Scientist: This site on a glutathione peroxidase from Oxalobacteraceae mixes oily side chains with acidic and basic ones. How does a nanobody cover such a surface without stranding charges away from water?

The target is: MNDTQNRPPFPDRLSVDPRSPYYNAAIFEHDVGIKLNDKERFEVEEYCISEGWIKVPAGKALDRKGNPLMTKVKGTVEPFYR

The starting nanobody is: EVQLQASGGGFVQPGGSLRLSCAASGATFPVRAMGWFRQAPGKEREFVSAISWGIGNKHYYADSVKGRFTISRDNSKNTVYLQMNSLRAEDTATYYCAWATYRSPFEDFTYWGQGTQVTVSS

This is the structural model for those sequences.
Amino acid sequence: MNDTQNRPPFPDRLSVDPRSPYYNAAIFEHDVGIKLNDKERFEVEEYCISEGWIKVPAGKALDRKGNPLMTKVKGTVEPFYR
Amino acid sequence: EVQLQASGGGFVQPGGSLRLSCAASGATFPVRAMGWFRQAPGKEREFVSAISWGIGNKHYYADSVKGRFTISRDNSKNTVYLQMNSLRAEDTATYYCAWATYRSPFEDFTYWGQGTQVTVSS
């Protein structure tokens, strides 16, 4: 039996960055996705359901350290397990 | 400065399996796509596989490896993996890992590791 029923509930706010206080390793043991306004989105660094945003790259622009510049895109956020 | 360490190459019979690893140091967090490329003697370096960063990773494969190779990543270790199954002689090459600022395997792979040799021979 490989079916794991112990899938943690999604928090209000979640980050992929292990240094963030919003990182949650238990969630990332599962295959997860994110919808914004019913459309699946990728390259999402962080989301917040109550504030209604996802944090994604702002095009191809880089900061002075070579990392993508990020922007918040507003909408109805729905994380899900695949 | 980002440093990439690829490992896991070796000699394997056709039909066999190998697992490559590529660990990054000097990076502060995993907001980069990671990829694998390979180069056989006398041939140009070619794309093998890439994985996006972020919540809900997206996986990319060259047609020649789809169904046989699986890319994955562990952001807490800044490491990307390439599971190579059903290996064939034409998979023989030096395999290079790379990090990009962008998710696209067609753009801006900026940091390159030293290669690891994979030899598939009877």

Colleague: The structures here are computed, and each effect comes from comparing modelled interfaces, with nothing measured. Numbering runs sequentially along each chain, with no antibody scheme. Every mutation is in the nanobody, and each trial builds on the incumbent, the best design so far.

Scientist: What comes of phenylalanine 29 to glutamine, tryptophan 53 to lysine and glycine 56 to phenylalanine?

Colleague: The set is predicted to be very harmful. Phe29 originally rests against the target's Arg19, and Trp53 against its Glu43, Glu45, Pro57 and Met70. Removing both rings while enlarging position 56 leaves no reliable pose, so the blame cannot be divided.

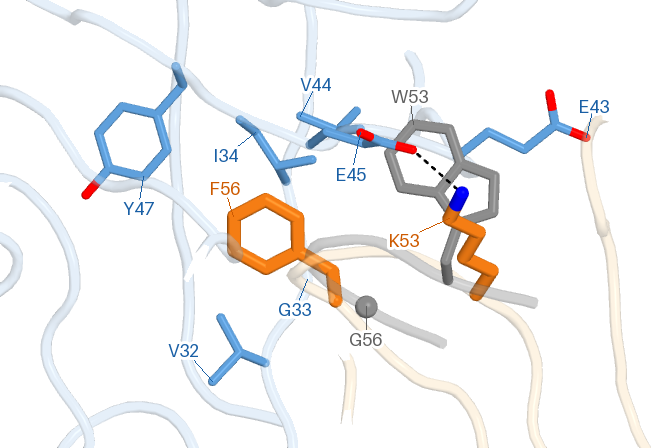
Glycine 56 to phenylalanine and tryptophan 53 to lysine near the target's Val32, Glu43 and Glu45, with old side chains gray, new ones orange and target residues blue. In every panel, a dashed line is a polar contact in that particular model; some don't hold up in repeat predictions, and the text doesn't count them.

Scientist: And arginine 32 to glutamate, serine 52 to lysine and glycine 56 to methionine?

Colleague: This variant is predicted to bind more weakly. The original residues make little steady contact, and the replacements cannot be placed confidently. Added bulk or altered charge could be responsible.

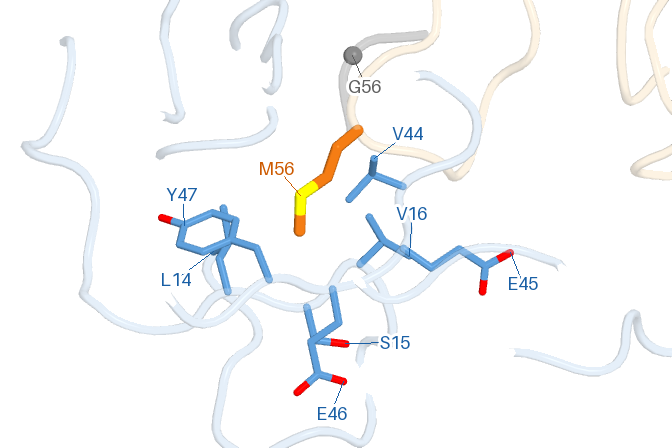
Glycine 56 to methionine, with the target's Leu14, Val16 and Val44.

Scientist: Suppose we take glycine 54 to leucine, isoleucine 55 to arginine and glycine 56 to asparagine.

Colleague: That is predicted to bind far more weakly, with no dependable pose. In the incumbent, Ile55 of CDR2 nestles among the target's Leu14, Phe28, Ile34, Val44 and Tyr47. Arginine probably suits that oily pocket poorly, and replacing the flanking glycines may crowd it.

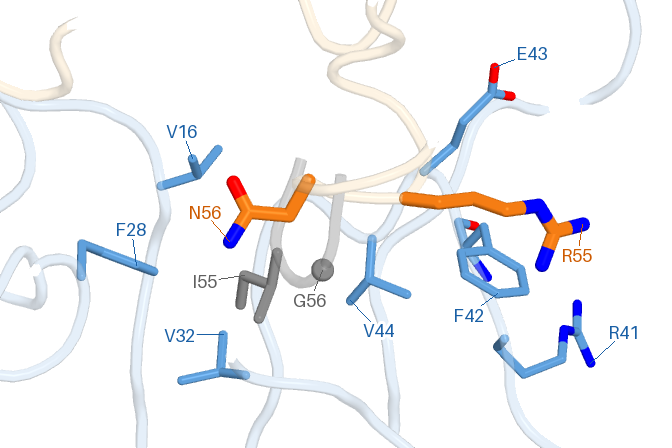
Isoleucine 55 to arginine and glycine 56 to asparagine, overlaid on the earlier pose near the target's Phe28, Val32 and Val44.

Scientist: In CDR3, what about tyrosine 102 to arginine, arginine 103 to tyrosine and glutamate 107 to serine?

Colleague: They are predicted to be harmless, with no real gain, so the incumbent stays. Tyr103 lies against the target's Glu43 and Pro57, but position 102 loosens its hold on the target's Leu62, and Ser107 gives up a salt bridge to its Lys60. Gains and losses may cancel.

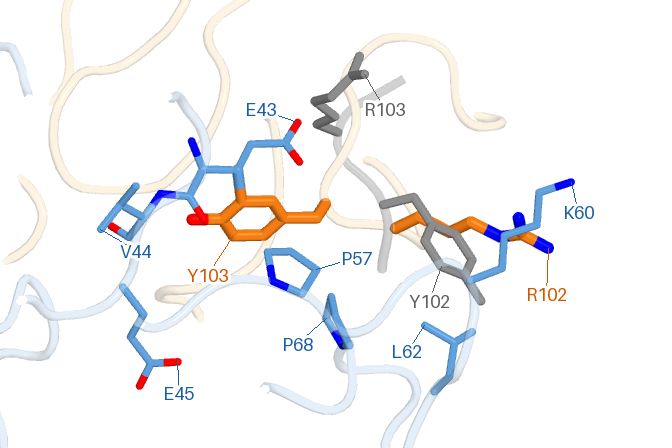
Arginine 103 to tyrosine and tyrosine 102 to arginine, with the target's Glu43, Pro57, Lys60 and Leu62.

Scientist: How about glycine 54 to lysine with isoleucine 55 to glutamate?

Colleague: The pair is predicted to be severely harmful, and no trustworthy pose emerges. Burying glutamate in Ile55's pocket would mean stripping water from a charge, though lysine at the adjoining position may also interfere.

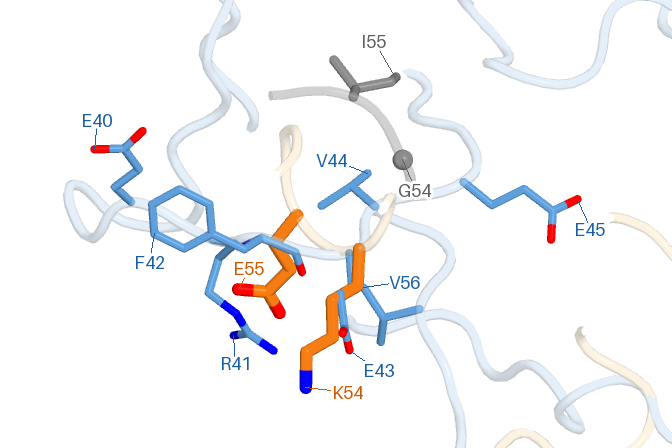
Isoleucine 55 to glutamate and glycine 54 to lysine, overlaid on the earlier pose near the target's Phe42, Glu43 and Val44.

Scientist: What follows from phenylalanine 29 to glycine, tyrosine 102 to histidine and arginine 103 to tyrosine?

Colleague: This design is predicted to bind more tightly and becomes the incumbent. Gly29 only grazes the target's Arg19, His102 meets its Lys60, and Tyr103 covers its Glu43 and Pro57 while hydrogen bonding to Glu45. The pose shifts, and the binder's Arg32 gains a salt bridge to that same Glu45. Tyr103 also appears in the neutral trial, so it cannot take sole credit.

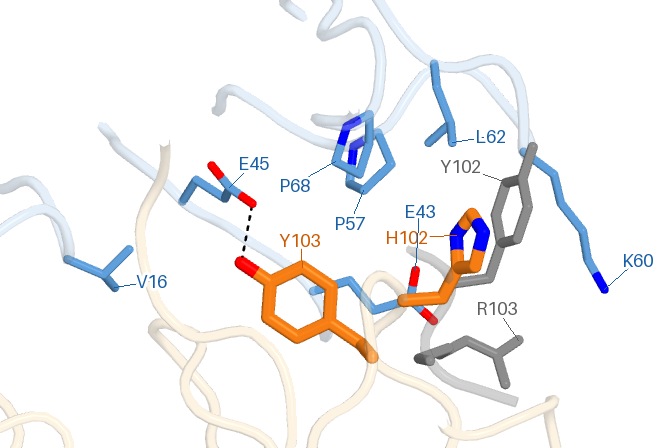
Arginine 103 to tyrosine and tyrosine 102 to histidine, with the target's Glu43, Glu45, Pro57 and Lys60.

Scientist: And threonine 101 to valine with serine 104 to aspartate?

Colleague: These are predicted to be helpful, and both carry forward. Position 101 moves from the target's Pro68 to its Leu62, a natural partner for valine, and the framework's Arg73 gains a salt bridge to the target's Asp31. Those gains may outweigh placing Asp104 near the like charge of the target's Glu43.

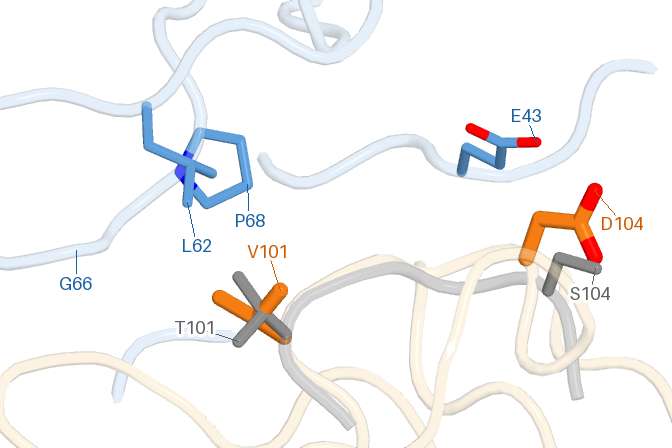
Threonine 101 to valine and serine 104 to aspartate, with the target's Glu43, Leu62 and Pro68.

Scientist: What does isoleucine 55 to aspartate do alongside valine 101 to leucine?

Colleague: Binding is predicted to be much weaker, and the pose becomes uncertain. Ile55 fills its pocket and Val101 touches the target's Leu62 in the incumbent. A charge in the pocket is the likelier culprit, though the leucine is not tested alone.

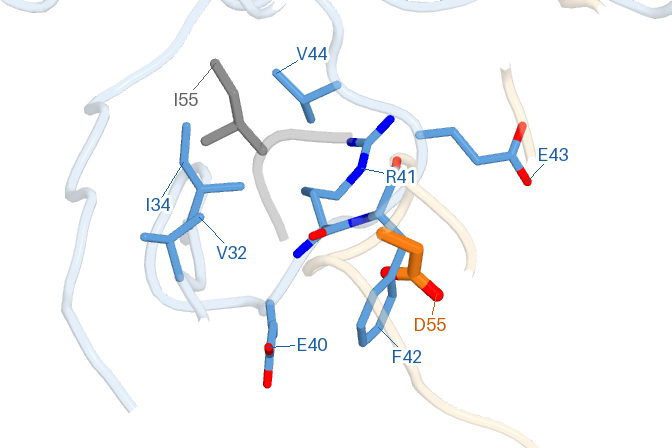
Isoleucine 55 to aspartate, overlaid on the earlier pose near the target's Val32, Ile34 and Val44.

Scientist: Consider asparagine 57 to glutamine, tyrosine 103 to phenylalanine and aspartate 104 to serine.

Colleague: Together they are predicted to be strongly harmful. Gln57 trades hydrogen bonds with the target's Asp31 and Val32 for a bond to its His30 backbone. Phe103 keeps the ring contacts but lacks the hydroxyl that bonds to the target's Glu45. Ser104 removes a repulsion, apparently too little compensation.

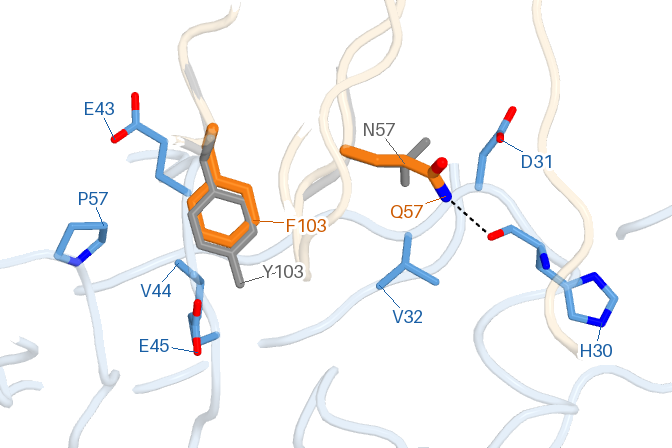
Asparagine 57 to glutamine and tyrosine 103 to phenylalanine, with the target's His30, Asp31, Val32 and Glu45.

Scientist: What about arginine 32 to histidine and histidine 59 to asparagine?

Colleague: The result is predicted to bind far more weakly. Arg32 in CDR1 pairs with the target's Glu45, hydrogen bonds to its Asn67 and leans on its Pro68. Shorter and mostly neutral, histidine keeps none of this, and the pose shifts. His59 has little contact to lose, which points toward position 32.

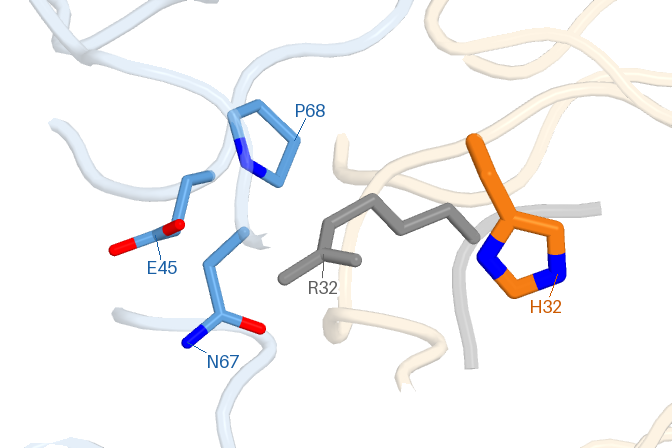
Arginine 32 to histidine, with the target's Glu45, Asn67 and Pro68.

Scientist: And arginine 32 to glutamine with tryptophan 53 to leucine?

Colleague: This pair is predicted to be harmful. Gln32 still reaches the target's Pro68 but loses the bonds to Glu45 and Asn67. Position 53 only brushes the target's Val16 either way, so the lost arginine is the more plausible cause.

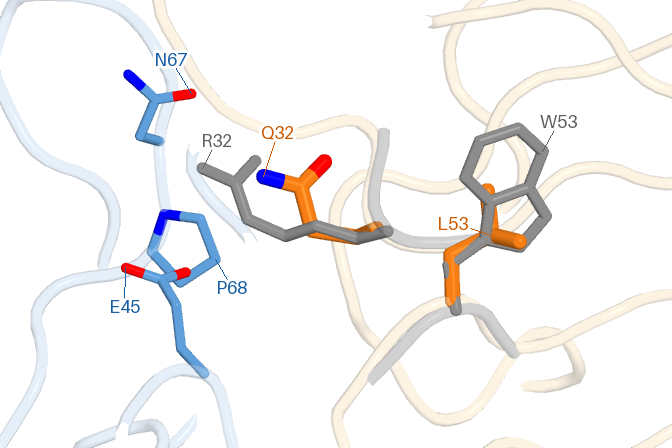
Arginine 32 to glutamine and tryptophan 53 to leucine, with the target's Glu45, Asn67 and Pro68.

Scientist: What happens with tryptophan 53 to alanine, glycine 56 to valine and asparagine 57 to serine?

Colleague: The variant is predicted to bind more tightly and takes over as incumbent. Val56 sits against the target's Gly33, Ile34 and Phe42, where glycine offers a backbone bond to its Val32. That nonpolar contact may repay Ser57's loss of hydrogen bonds, while Ala53 sacrifices little. The binder's Thr28 also gains contact with the target's Lys65.

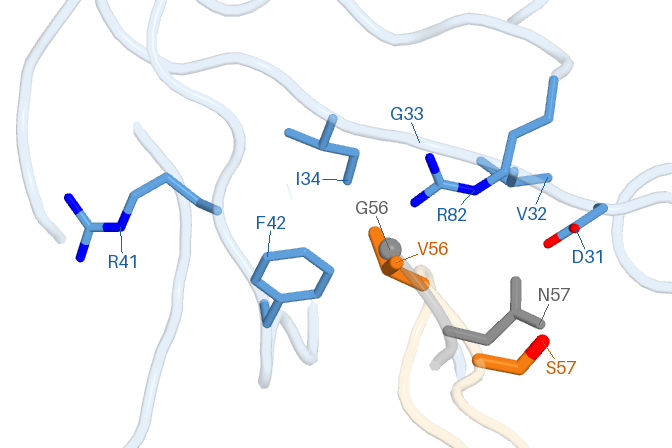
Glycine 56 to valine and asparagine 57 to serine, with the target's Asp31, Gly33, Ile34 and Phe42.

Scientist: How do isoleucine 55 to leucine and aspartate 104 to glutamate fare?

Colleague: They are predicted to be harmful. Leu55 stays in the pocket, leaving the target's Val32 but reaching its Ser15, Val16 and Tyr47, so lost contact is a poor explanation. Glu104 brings negative charge close to the target's Glu43, which Asp104 now only skims. Either repulsion or leucine's different branching could matter.

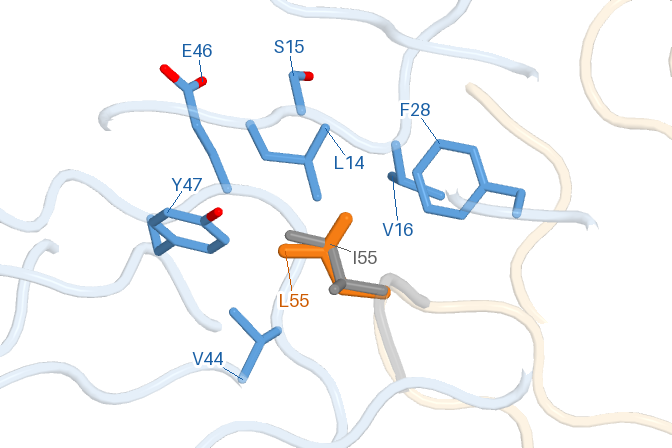
Isoleucine 55 to leucine, with the target's Leu14, Val16, Phe28 and Tyr47.

Scientist: Suppose we take valine 56 to glycine and glutamate 107 to serine.

Colleague: Much weaker binding is predicted. Gly56 regains its backbone bond but surrenders valine's packing, Ser107 loses the salt bridge to the target's Lys60, and the binder's Thr28 lets go of the target's Lys65 and Asn67. Ser107 is tolerated in an earlier combination, so suspicion leans toward position 56.

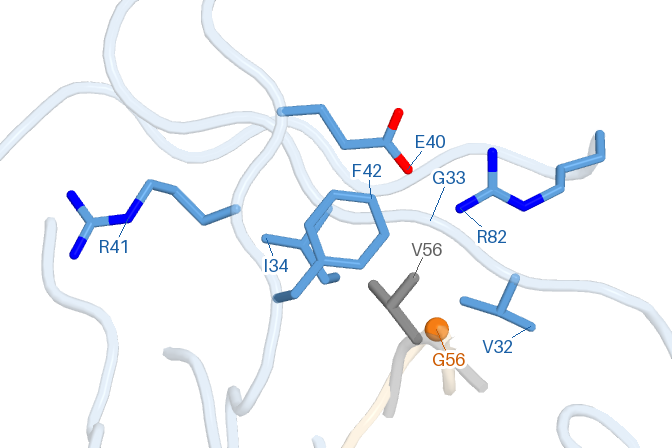
Valine 56 to glycine, with the target's Val32, Gly33, Ile34 and Phe42.

Scientist: And valine 56 to glycine with valine 101 to serine?

Colleague: This too is predicted to be very harmful. The same packing disappears, and polar Ser101 makes only glancing contact with the target's Leu62. The shared mutation strengthens the case for Val56 without isolating it.

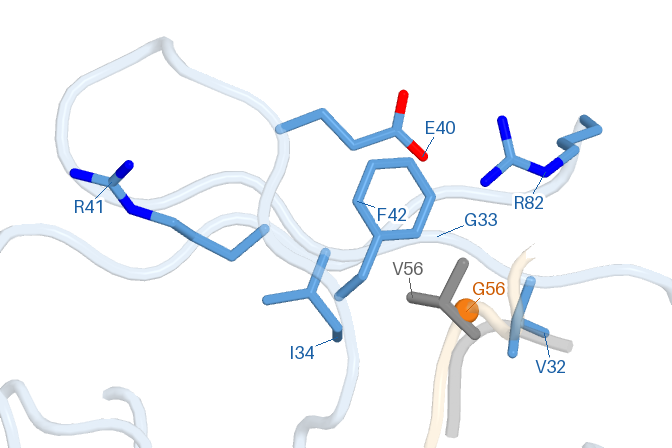
Valine 56 to glycine, with the target's Gly33, Ile34 and Phe42.

Scientist: What of isoleucine 55 to alanine, valine 101 to phenylalanine and glutamate 107 to arginine?

Colleague: That design is predicted to bind far more weakly. Ala55 keeps the backbone hydrogen bond to the target's Val44 but vacates the pocket, suggesting that this bond is not enough. The pose shifts, Phe101 moves from the target's Leu62 to its Asn67, and Arg107 swaps the salt bridge with its Lys60 for a backbone contact.

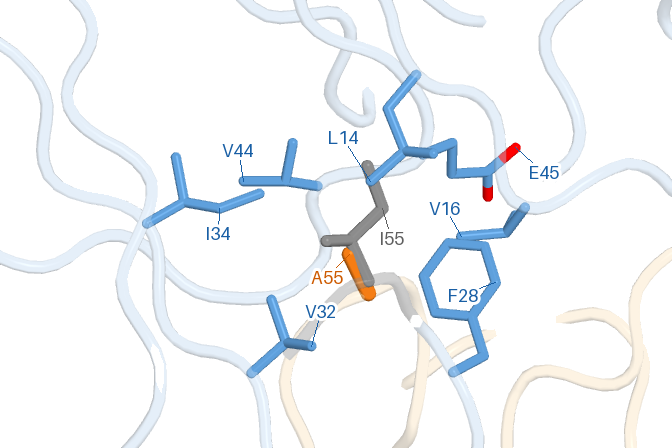
Isoleucine 55 to alanine, with the target's Leu14, Phe28, Ile34 and Val44.

Scientist: And tyrosine 103 to histidine with glutamate 107 to tyrosine?

Colleague: These are predicted to be highly harmful. His103 finds the target's Pro68 and Met70 but loses the hydrogen bond to Glu45, while Tyr107 touches the target's Lys60 without pairing with its charge. The binder's Thr28 contacts suffer again. The new packing seems a poor substitute for those polar bonds.

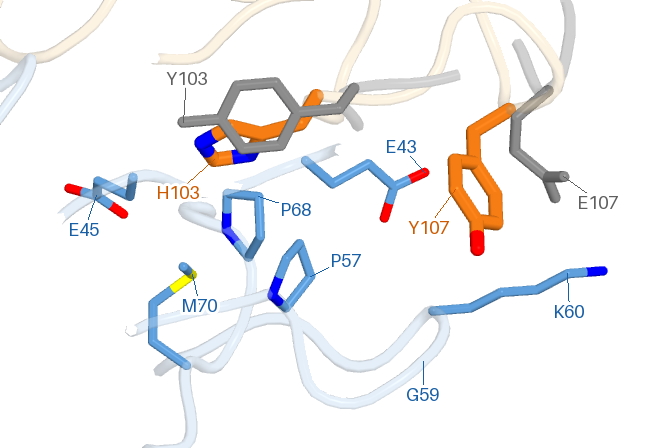
Tyrosine 103 to histidine and glutamate 107 to tyrosine, with the target's Glu45, Pro57, Lys60 and Met70.

Scientist: Which design comes out best?

Colleague: The incumbent carrying Gly29, Ala53, Val56, Ser57, Val101, His102, Tyr103 and Asp104. It is predicted to bind far more tightly than the start, with a confidently modelled interface.

Its sequence is: EVQLQASGGGFVQPGGSLRLSCAASGATGPVRAMGWFRQAPGKEREFVSAISAGIVSKHYYADSVKGRFTISRDNSKNTVYLQMNSLRAEDTATYYCAWAVHYDPFEDFTYWGQGTQVTVSS

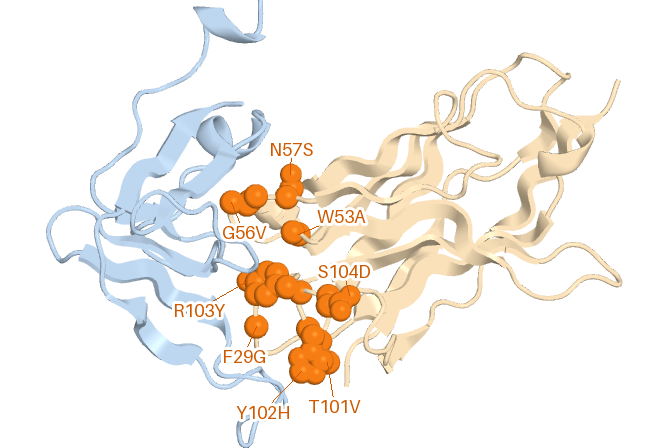
The final complex, with the target pale blue, the binder pale orange and side chains differing from the start as orange spheres.

Scientist: So what does this target want from a binder?

Colleague: The predictions favor a nonpolar anchor in CDR2: Ile55 in the pocket around the target's Leu14, Phe28, Ile34 and Val44, with compact Val56 against its Ile34 and Phe42. Around that, they favor Arg32 and Tyr103 bonding to the target's Glu45, Glu107 pairing with its Lys60, Val101 against its Leu62, and Thr28 hydrogen bonding to its Lys65 and Asn67.

Because mutations come in groups, individual roles remain inferences. Still, the predictions argue against charge or a tiny side chain at 55, reverting 56 to glycine, replacing Arg32, dropping Tyr103's hydroxyl, and probably extending an acid toward the target's Glu43.